A tyrosine on a helix near the start of the chain is the most distinctive residue of this site on the Enterocin A immunity protein from Streptococcus parauberis. Facing it is an 89-residue minibinder that presents two helices.

The target sequence is: MEKARQDIYKQITLAFNNPDTRNNSQLSSYLLAASNELIKNKNPILVAQQLNYQVDHYLALNDLQLPDSFVALKKLLSRFSD

The starting binder is: NEEEEEGGMTRRERIIRILERIIELNEIKIDSLEAIIVAKEEIEEIEEELEEEEEEEEELEEKLEFLKMALITAKSALHVIGMELKKLQ

The predicted pose of the binder on its target:
Amino acid sequence: MEKARQDIYKQITLAFNNPDTRNNSQLSSYLLAASNELIKNKNPILVAQQLNYQVDHYLALNDLQLPDSFVALKKLLSRFSD
Amino acid sequence: NEEEEEGGMTRRERIIRILERIIELNEIKIDSLEAIIVAKEEIEEIEEELEEEEEEEEELEEKLEFLKMALITAKSALHVIGMELKKLQ
Repeated sequence: MEKARQDIYKQITLAFNNPDTRNNSQLSSYLLAASNELIKNKNPILVAQQLNYQVDHYLALNDLQLPDSFVALKKLLSRFSD
Repeated sequence: NEEEEEGGMTRRERIIRILERIIELNEIKIDSLEAIIVAKEEIEEIEEELEEEEEEEEELEEKLEFLKMALITAKSALHVIGMELKKLQ
């Protein structure tokens, strides 16, 4: 549990530091909301599932384009869905 | 993106989306400030617990490290949100 939380937060931080993400306010908002839940000690697997859903929603609205910084994050989120 | 005589309606929809985004960003900002308060309180509690006890608890130290990293990131994210709010003016 604590390792999963740290791994998810690390990837959120990496994605957030990428300029492609910071120029995308919708994705930045999803990352920040997930970060807030992790800080509030919410279940990191549930946080990952929600963030994954939000990213999928973004993809549906934006021609399936995802910044490179989110590729690693989304791969990690899929691991925790199992 | 096509310009029509109904550009006012398209522009009106754009304004509404901007206002909704401003509201959303402010809600996230408030939530982040609450998370920062929670993290600071938990950091203080863990540091006091580690200082007073002889027990070496790896889980507490890992949680402490996580909270410290999360606090730094949350503060950076708040700055980004502030900049985005300025752009929406």

All structures and binding effects here come from prediction, and none from laboratory measurement. Mutations are always in the binder, and each mutant is built on and compared with the baseline, the best design so far.

## Two glutamates

What does E34N+E62R do? Binder E34 forms a salt bridge with target K40, while E62 grazes target Q6. The pair is expected to reduce affinity, and no reliable bound structure emerges. Both mutations remove negative charge, but their effects cannot be separated.

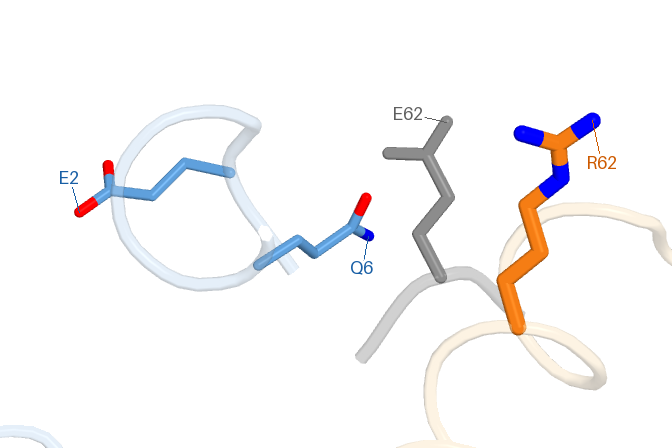
E62R is shown near target E2 and Q6, with the old side chain gray, the new one orange and target residues blue. In every panel, a dashed line is a polar contact in that particular model; the discussion ignores those that don't recur across predictions.

## An alanine on each helix

How does A35L+A70R fare? Binder A35 rests against target N36 and I39; A70 touches target Y9 and I39 and hydrogen-bonds to Y9 through its backbone. Computed binding goes down sharply, leaving the binder's placement uncertain. Either larger side chain could be holding the helices away from the target.

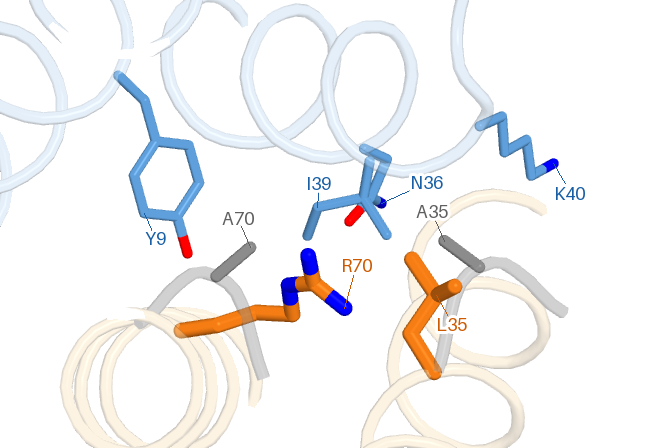
A70R and A35L are shown with target Y9, N36, I39 and K40.

## Arginine to phenylalanine

What follows from R21F? Binder R21 lies against target S25 and hydrogen-bonds to its backbone and side chain, and to target S29. The mutation is predicted to be harmful, with no dependable docking. Phenylalanine cannot make those bonds, which may matter in this particular baseline.

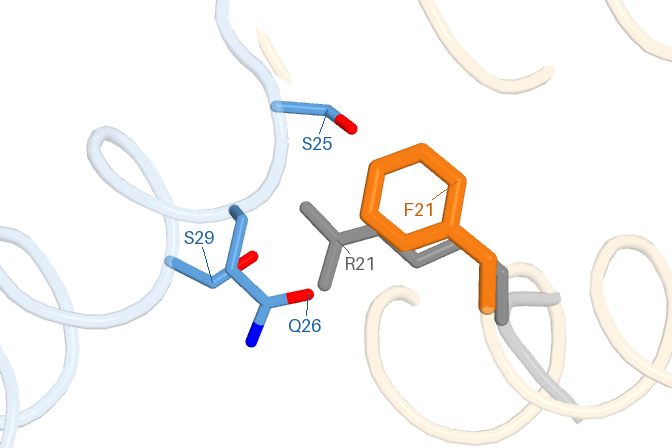
R21F, overlaid on the earlier design's pose, is shown with target S25, Q26 and S29.

## Methionine and arginine

And A35M+K63R? Binder A35 sits against target N36 and I39, whereas K63 has no lasting contact. The mutant is expected to reduce affinity greatly, and its position cannot be modelled with confidence. Since K63R conserves charge away from the interface, crowding at position 35 is the likelier cause.

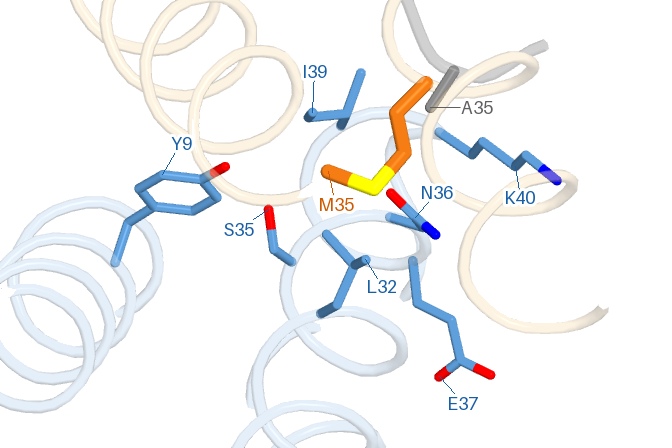
A35M, overlaid on the earlier pose, is shown with target residues including N36 and I39.

## Serine to threonine

What difference does S32T make? Binder S32 hydrogen-bonds to target N36. Computed binding goes up, and this mutant becomes the baseline. Threonine keeps the same bond, so the contacts do not explain the gain; its extra methyl group may help hold the hydroxyl in place.

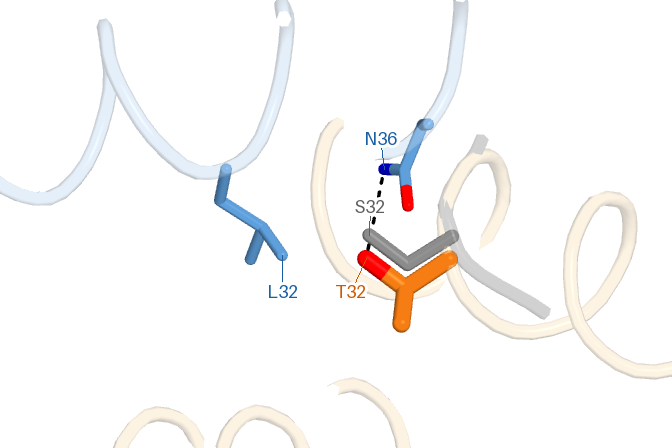
S32T is shown with target L32 and N36.

## Charges on the second helix

Where does E59L+E62Q lead? Binder E59 makes no regular contact, and E62 only brushes target Q6. The combination is predicted to be harmful. L59 still stays clear and Q62 still brushes Q6, leaving the loss unexplained by contacts.

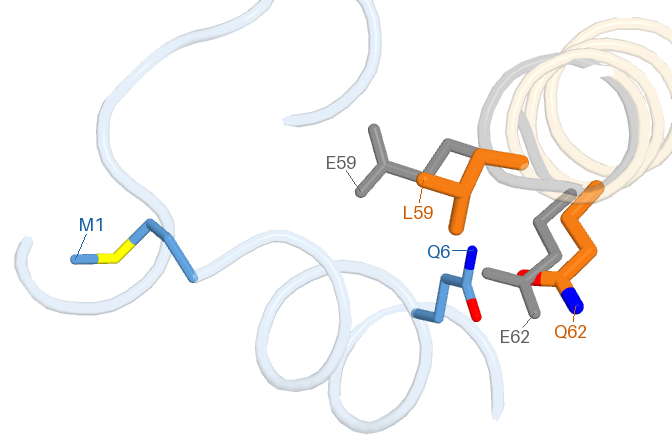
E62Q and E59L are shown with target M1 and Q6.

## The acids beside the target's lysine

What about D31N+E34L? Binder D31 and E34 both form salt bridges with target K40, and D31 also touches and hydrogen-bonds to target N36. A large drop in computed binding follows, without a trustworthy complex. Removing both acids leaves K40 without its charge partners, a plausible cause.

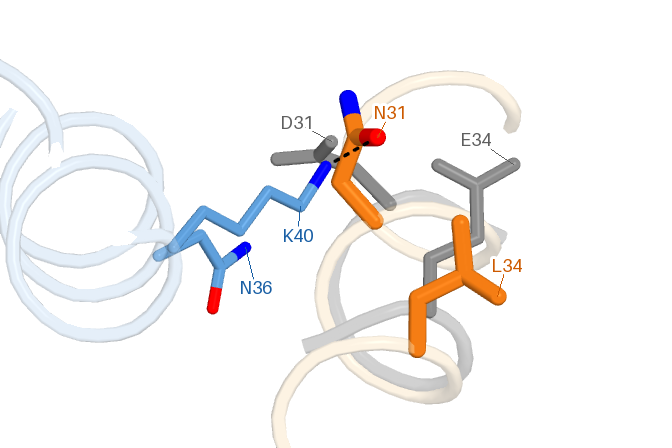
D31N and E34L are shown with target N36 and K40.

## Leucine and valine

How does E59L+I81V compare? Binder E59 is off the interface, and I81 lightly touches target L32. This mutant is expected to reduce affinity substantially. Neither new residue keeps a contact. Valine's shorter reach may cost useful hydrophobic cover, although E59L also appeared in an earlier loss.

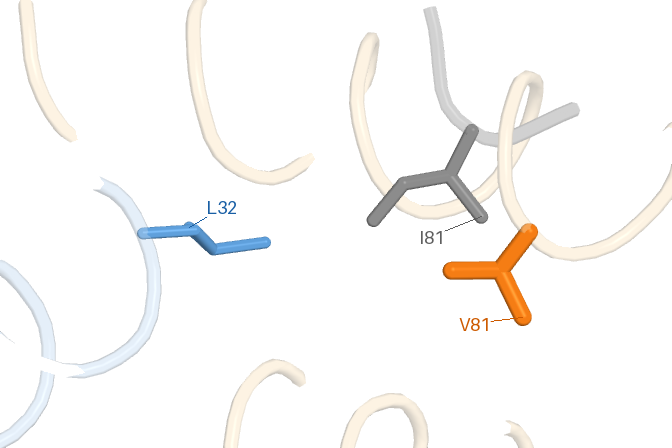
I81V is shown with target L32.

## Asparagine and serine

What happens with I28N+A74S? Binder I28 leans on target S29 and L32, while A74 has no persistent partner. The pair is predicted to be helpful and is carried forward. N28 now skims target S29, L32 and N36, S74 skims target N36 and I39, and binder R21 loses a hydrogen bond to target S25. Such light contacts offer no clear explanation, and neither mutation can claim the credit alone.

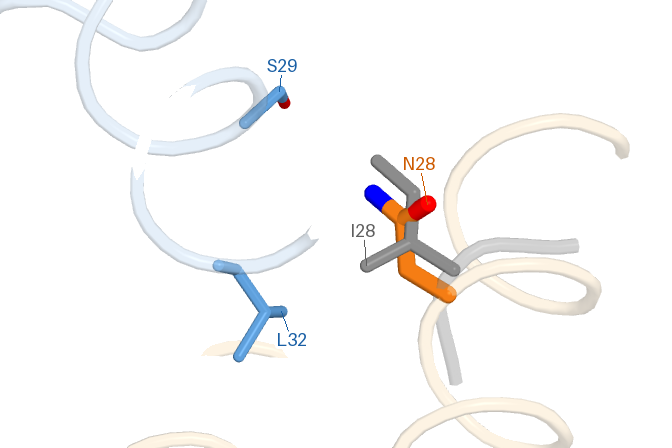
I28N is shown with target S29 and L32.

## Two isoleucines

What does T32I+A70I bring? Binder T32 hydrogen-bonds to target N36, and A70 nestles against target Y9 and I39. Computed binding goes down steeply, and no convincing arrangement is found. The missing hydroxyl, the added bulk at position 70, or both could be responsible.

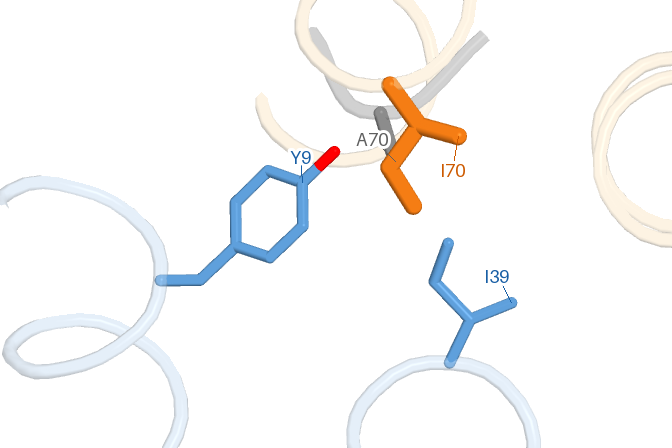
A70I is shown with target Y9 and I39.

## Tyrosine and lysine

How does R21Y+A77K turn out? By now binder R21 only grazes target S25 and S29, while A77 contacts target F16 and L32. The mutant is expected to enhance affinity and becomes the baseline.

Y21 lies against target S25. K77 runs along target T13, F16 and L32 and hydrogen-bonds to Y9, T13 and S35. Binder N28, M69 and A70 also gain contacts, with target L32, K10 and Y9 respectively. The interface seems to settle more closely, but either mutation could drive that.

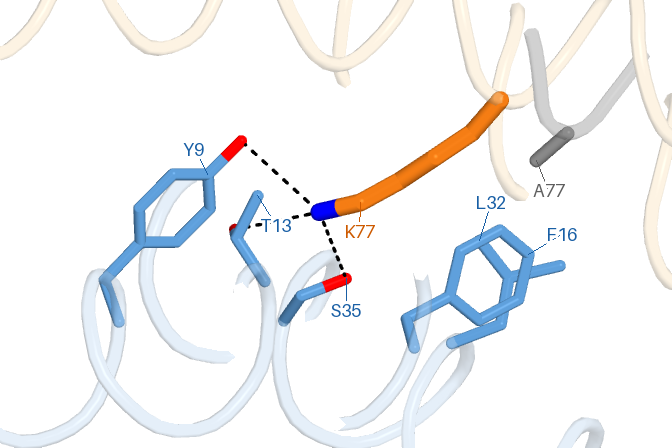
A77K is shown with target Y9, T13, F16, L32 and S35.

## Leucine and phenylalanine

What is the effect of A39L+M69F? Binder A39 hardly reaches target I39, and M69 rests on target Y9 and K10. Computed binding goes up, so both mutations are kept.

Binder L39 and V38 now press against target I39, F69 retains methionine's partners, and S74 hydrogen-bonds to target Y9. Binder F66 loses target R5, and K77 loses its bond to target S35. Fuller hydrophobic cover around I39 and Y9 may account for the joint gain.

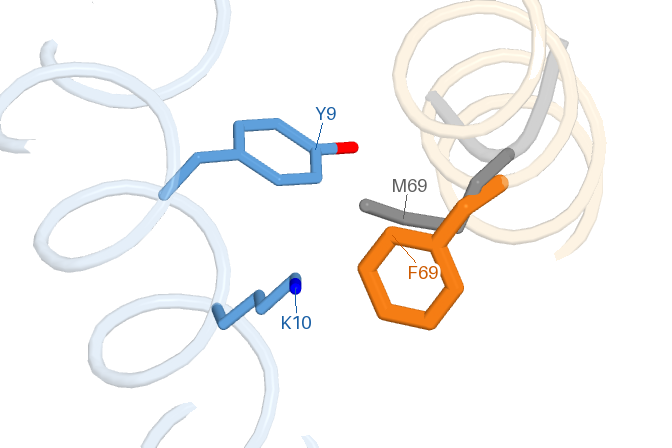
M69F is shown with target Y9 and K10.

## Lysine and glutamine

What comes of A35K+E42Q? Binder A35 fits against target N36 and I39, and E42 hydrogen-bonds to target N41 in a loop. The pair is predicted to be very harmful, with no well-defined binding geometry. Every enlargement of position 35 has accompanied a large loss, which suggests a tight space, though each came with a second mutation.

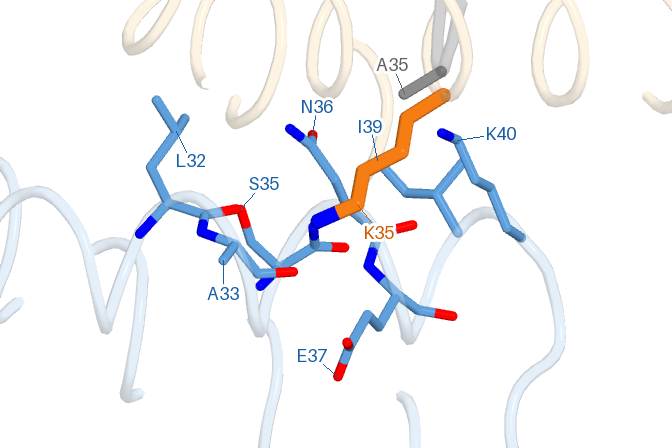
A35K, overlaid on the earlier pose, is shown with target residues including N36, I39 and K40.

## Glutamate to valine

What does E24V change? Binder E24 hydrogen-bonds to target S29. The mutation is predicted to be harmless but no improvement, so the baseline stands. Valine makes only glancing contact with S29, suggesting that this bond contributes little.

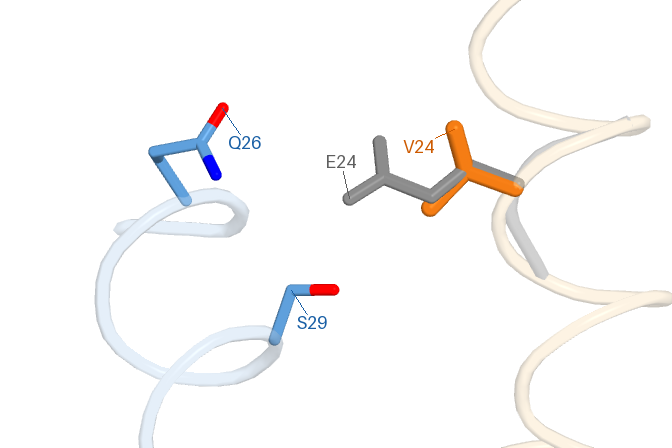
E24V is shown with target Q26 and S29.

## Lysine to alanine

What happens on reversing one mutation, with K77A? Binder K77 hydrogen-bonds to target Y9 and T13 and lies along T13, F16 and L32. Computed binding stays about level, and the baseline keeps its lysine.

A77 touches only target F16. Binder T73 trades its hydrogen bond to target Y9 for simple contact, S74 loses its bond to Y9, and F69 leaves target K10. Burying a charged group may cost about what these contacts repay. The earlier gain may owe more to R21Y, although the background has since changed.

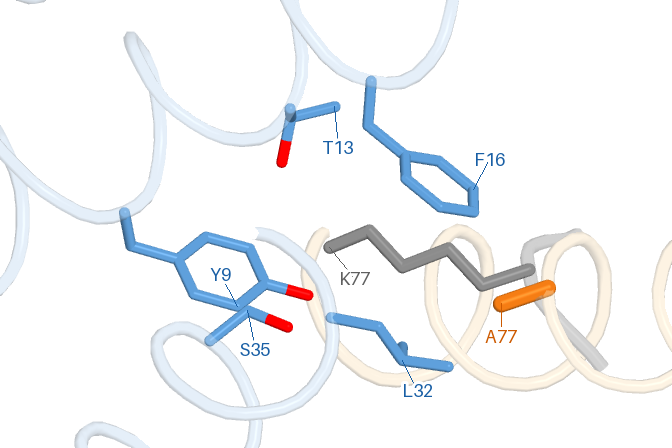
K77A is shown with target Y9, T13, F16, L32 and S35.

## Two aromatic rings

How does E24Y+N28W perform? Binder E24 and N28 both hydrogen-bond to target S29, and N28 touches target L32. The mutant is expected to reduce affinity. Both rings lie against S29, W28 also meets L32, and binder K77 regains its bond to target S35. Losing both bonds to the serine, or adding so much bulk, may outweigh these contacts.

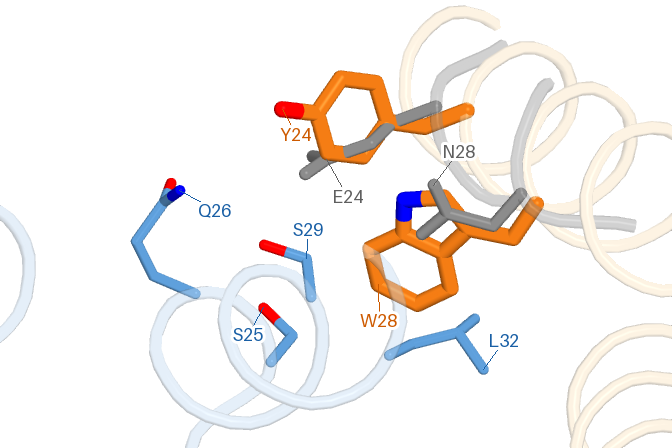
N28W and E24Y are shown with target S25, Q26, S29 and L32.

## Tyrosine to phenylalanine

What does Y21F do? Binder Y21 rests against target S25. Computed binding is essentially unchanged, and tyrosine stays. F21 makes the same contact, so the hydroxyl looks dispensable. Phenylalanine was predicted to be harmful here in the starting design, where it displaced a hydrogen-bonding arginine, so its effect apparently depends on context.

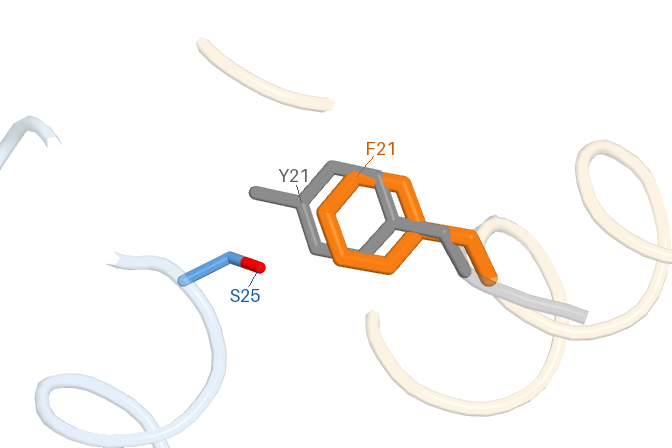
Y21F is shown with target S25.

## Alanine to isoleucine

What does A70I do alone? Binder A70 sits against target Y9 and hydrogen-bonds to it through the backbone. The mutation is expected to reduce affinity severely.

I70 touches target Y9 and I39, but the backbone bond disappears. On the other helix, binder A35 loses target N36, while binder V38 and L39 lose target I39. The larger side chain probably wedges the surfaces apart, which also fits both earlier mutants at this position.

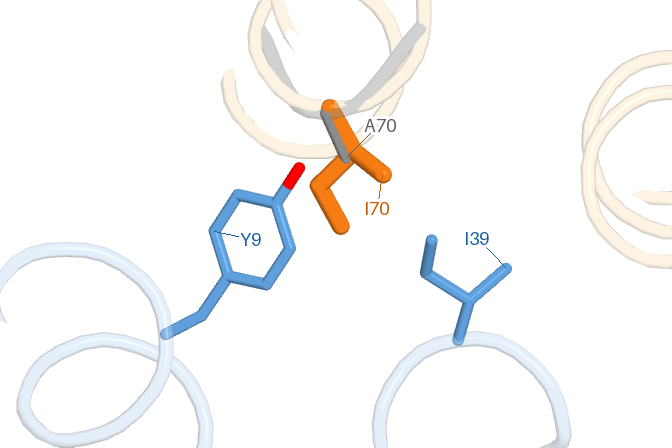
A70I is shown with target Y9 and I39.

## Histidine and leucine

Where does N28H+E34L land? Binder N28 hydrogen-bonds to target S29 and touches L32; E34 pairs with target K40. The combination is predicted to be harmless, without displacing the baseline.

H28 preserves the bond and lies against both S29 and L32, while L34 loses touch with the target. Unless histidine compensates, the E34 salt bridge appears expendable while D31 remains. That points toward D31N, or the loss of both acids together, in the earlier large drop.

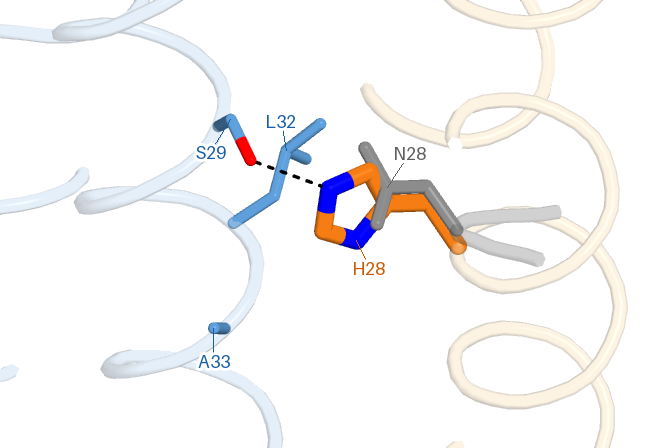
N28H is shown with target S29, L32 and A33.

## What this target wants

The best design carries R21Y+I28N+S32T+A39L+M69F+A74S+A77K. Its computed binding is far above the starting design's, and its interface is predicted with confidence.

Its sequence is: NEEEEEGGMTRRERIIRILEYIIELNENKIDTLEAIIVLKEEIEEIEEELEEEEEEEEELEEKLEFLKFALITSKSKLHVIGMELKKLQ

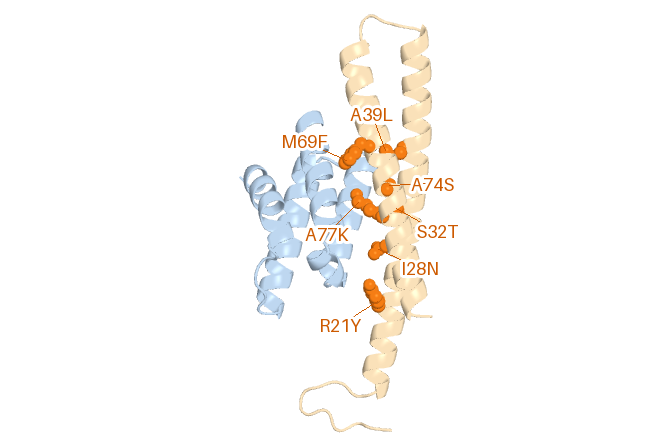
The whole final complex shows the target in pale blue, the binder in pale orange and the side chains changed from the start as orange spheres.

The predictions favor a close fit around target Y9, N36 and I39. Alanine at binder position 70 has the most direct support, and alanine at 35 looks similarly important. Larger hydrophobic side chains suit the neighboring positions, with binder F66 and F69 against target Y9, and V38 and L39 against target I39. Binder V80 covers target F16, and I81 reaches target L32.

Among polar contacts, the predictions favor threonine at binder position 32 for target N36, an acid at 31 for target K40, and a modest hydrogen-bonding residue at 28 for target S29. In the final setting, either tyrosine or phenylalanine suits position 21, and positions 24, 34 and 77 appear more forgiving than their contacts suggest.

The changes to avoid, by these predictions, are enlarging binder positions 35 or 70, removing both acids facing target K40, placing large rings at both 24 and 28, and probably shortening I81.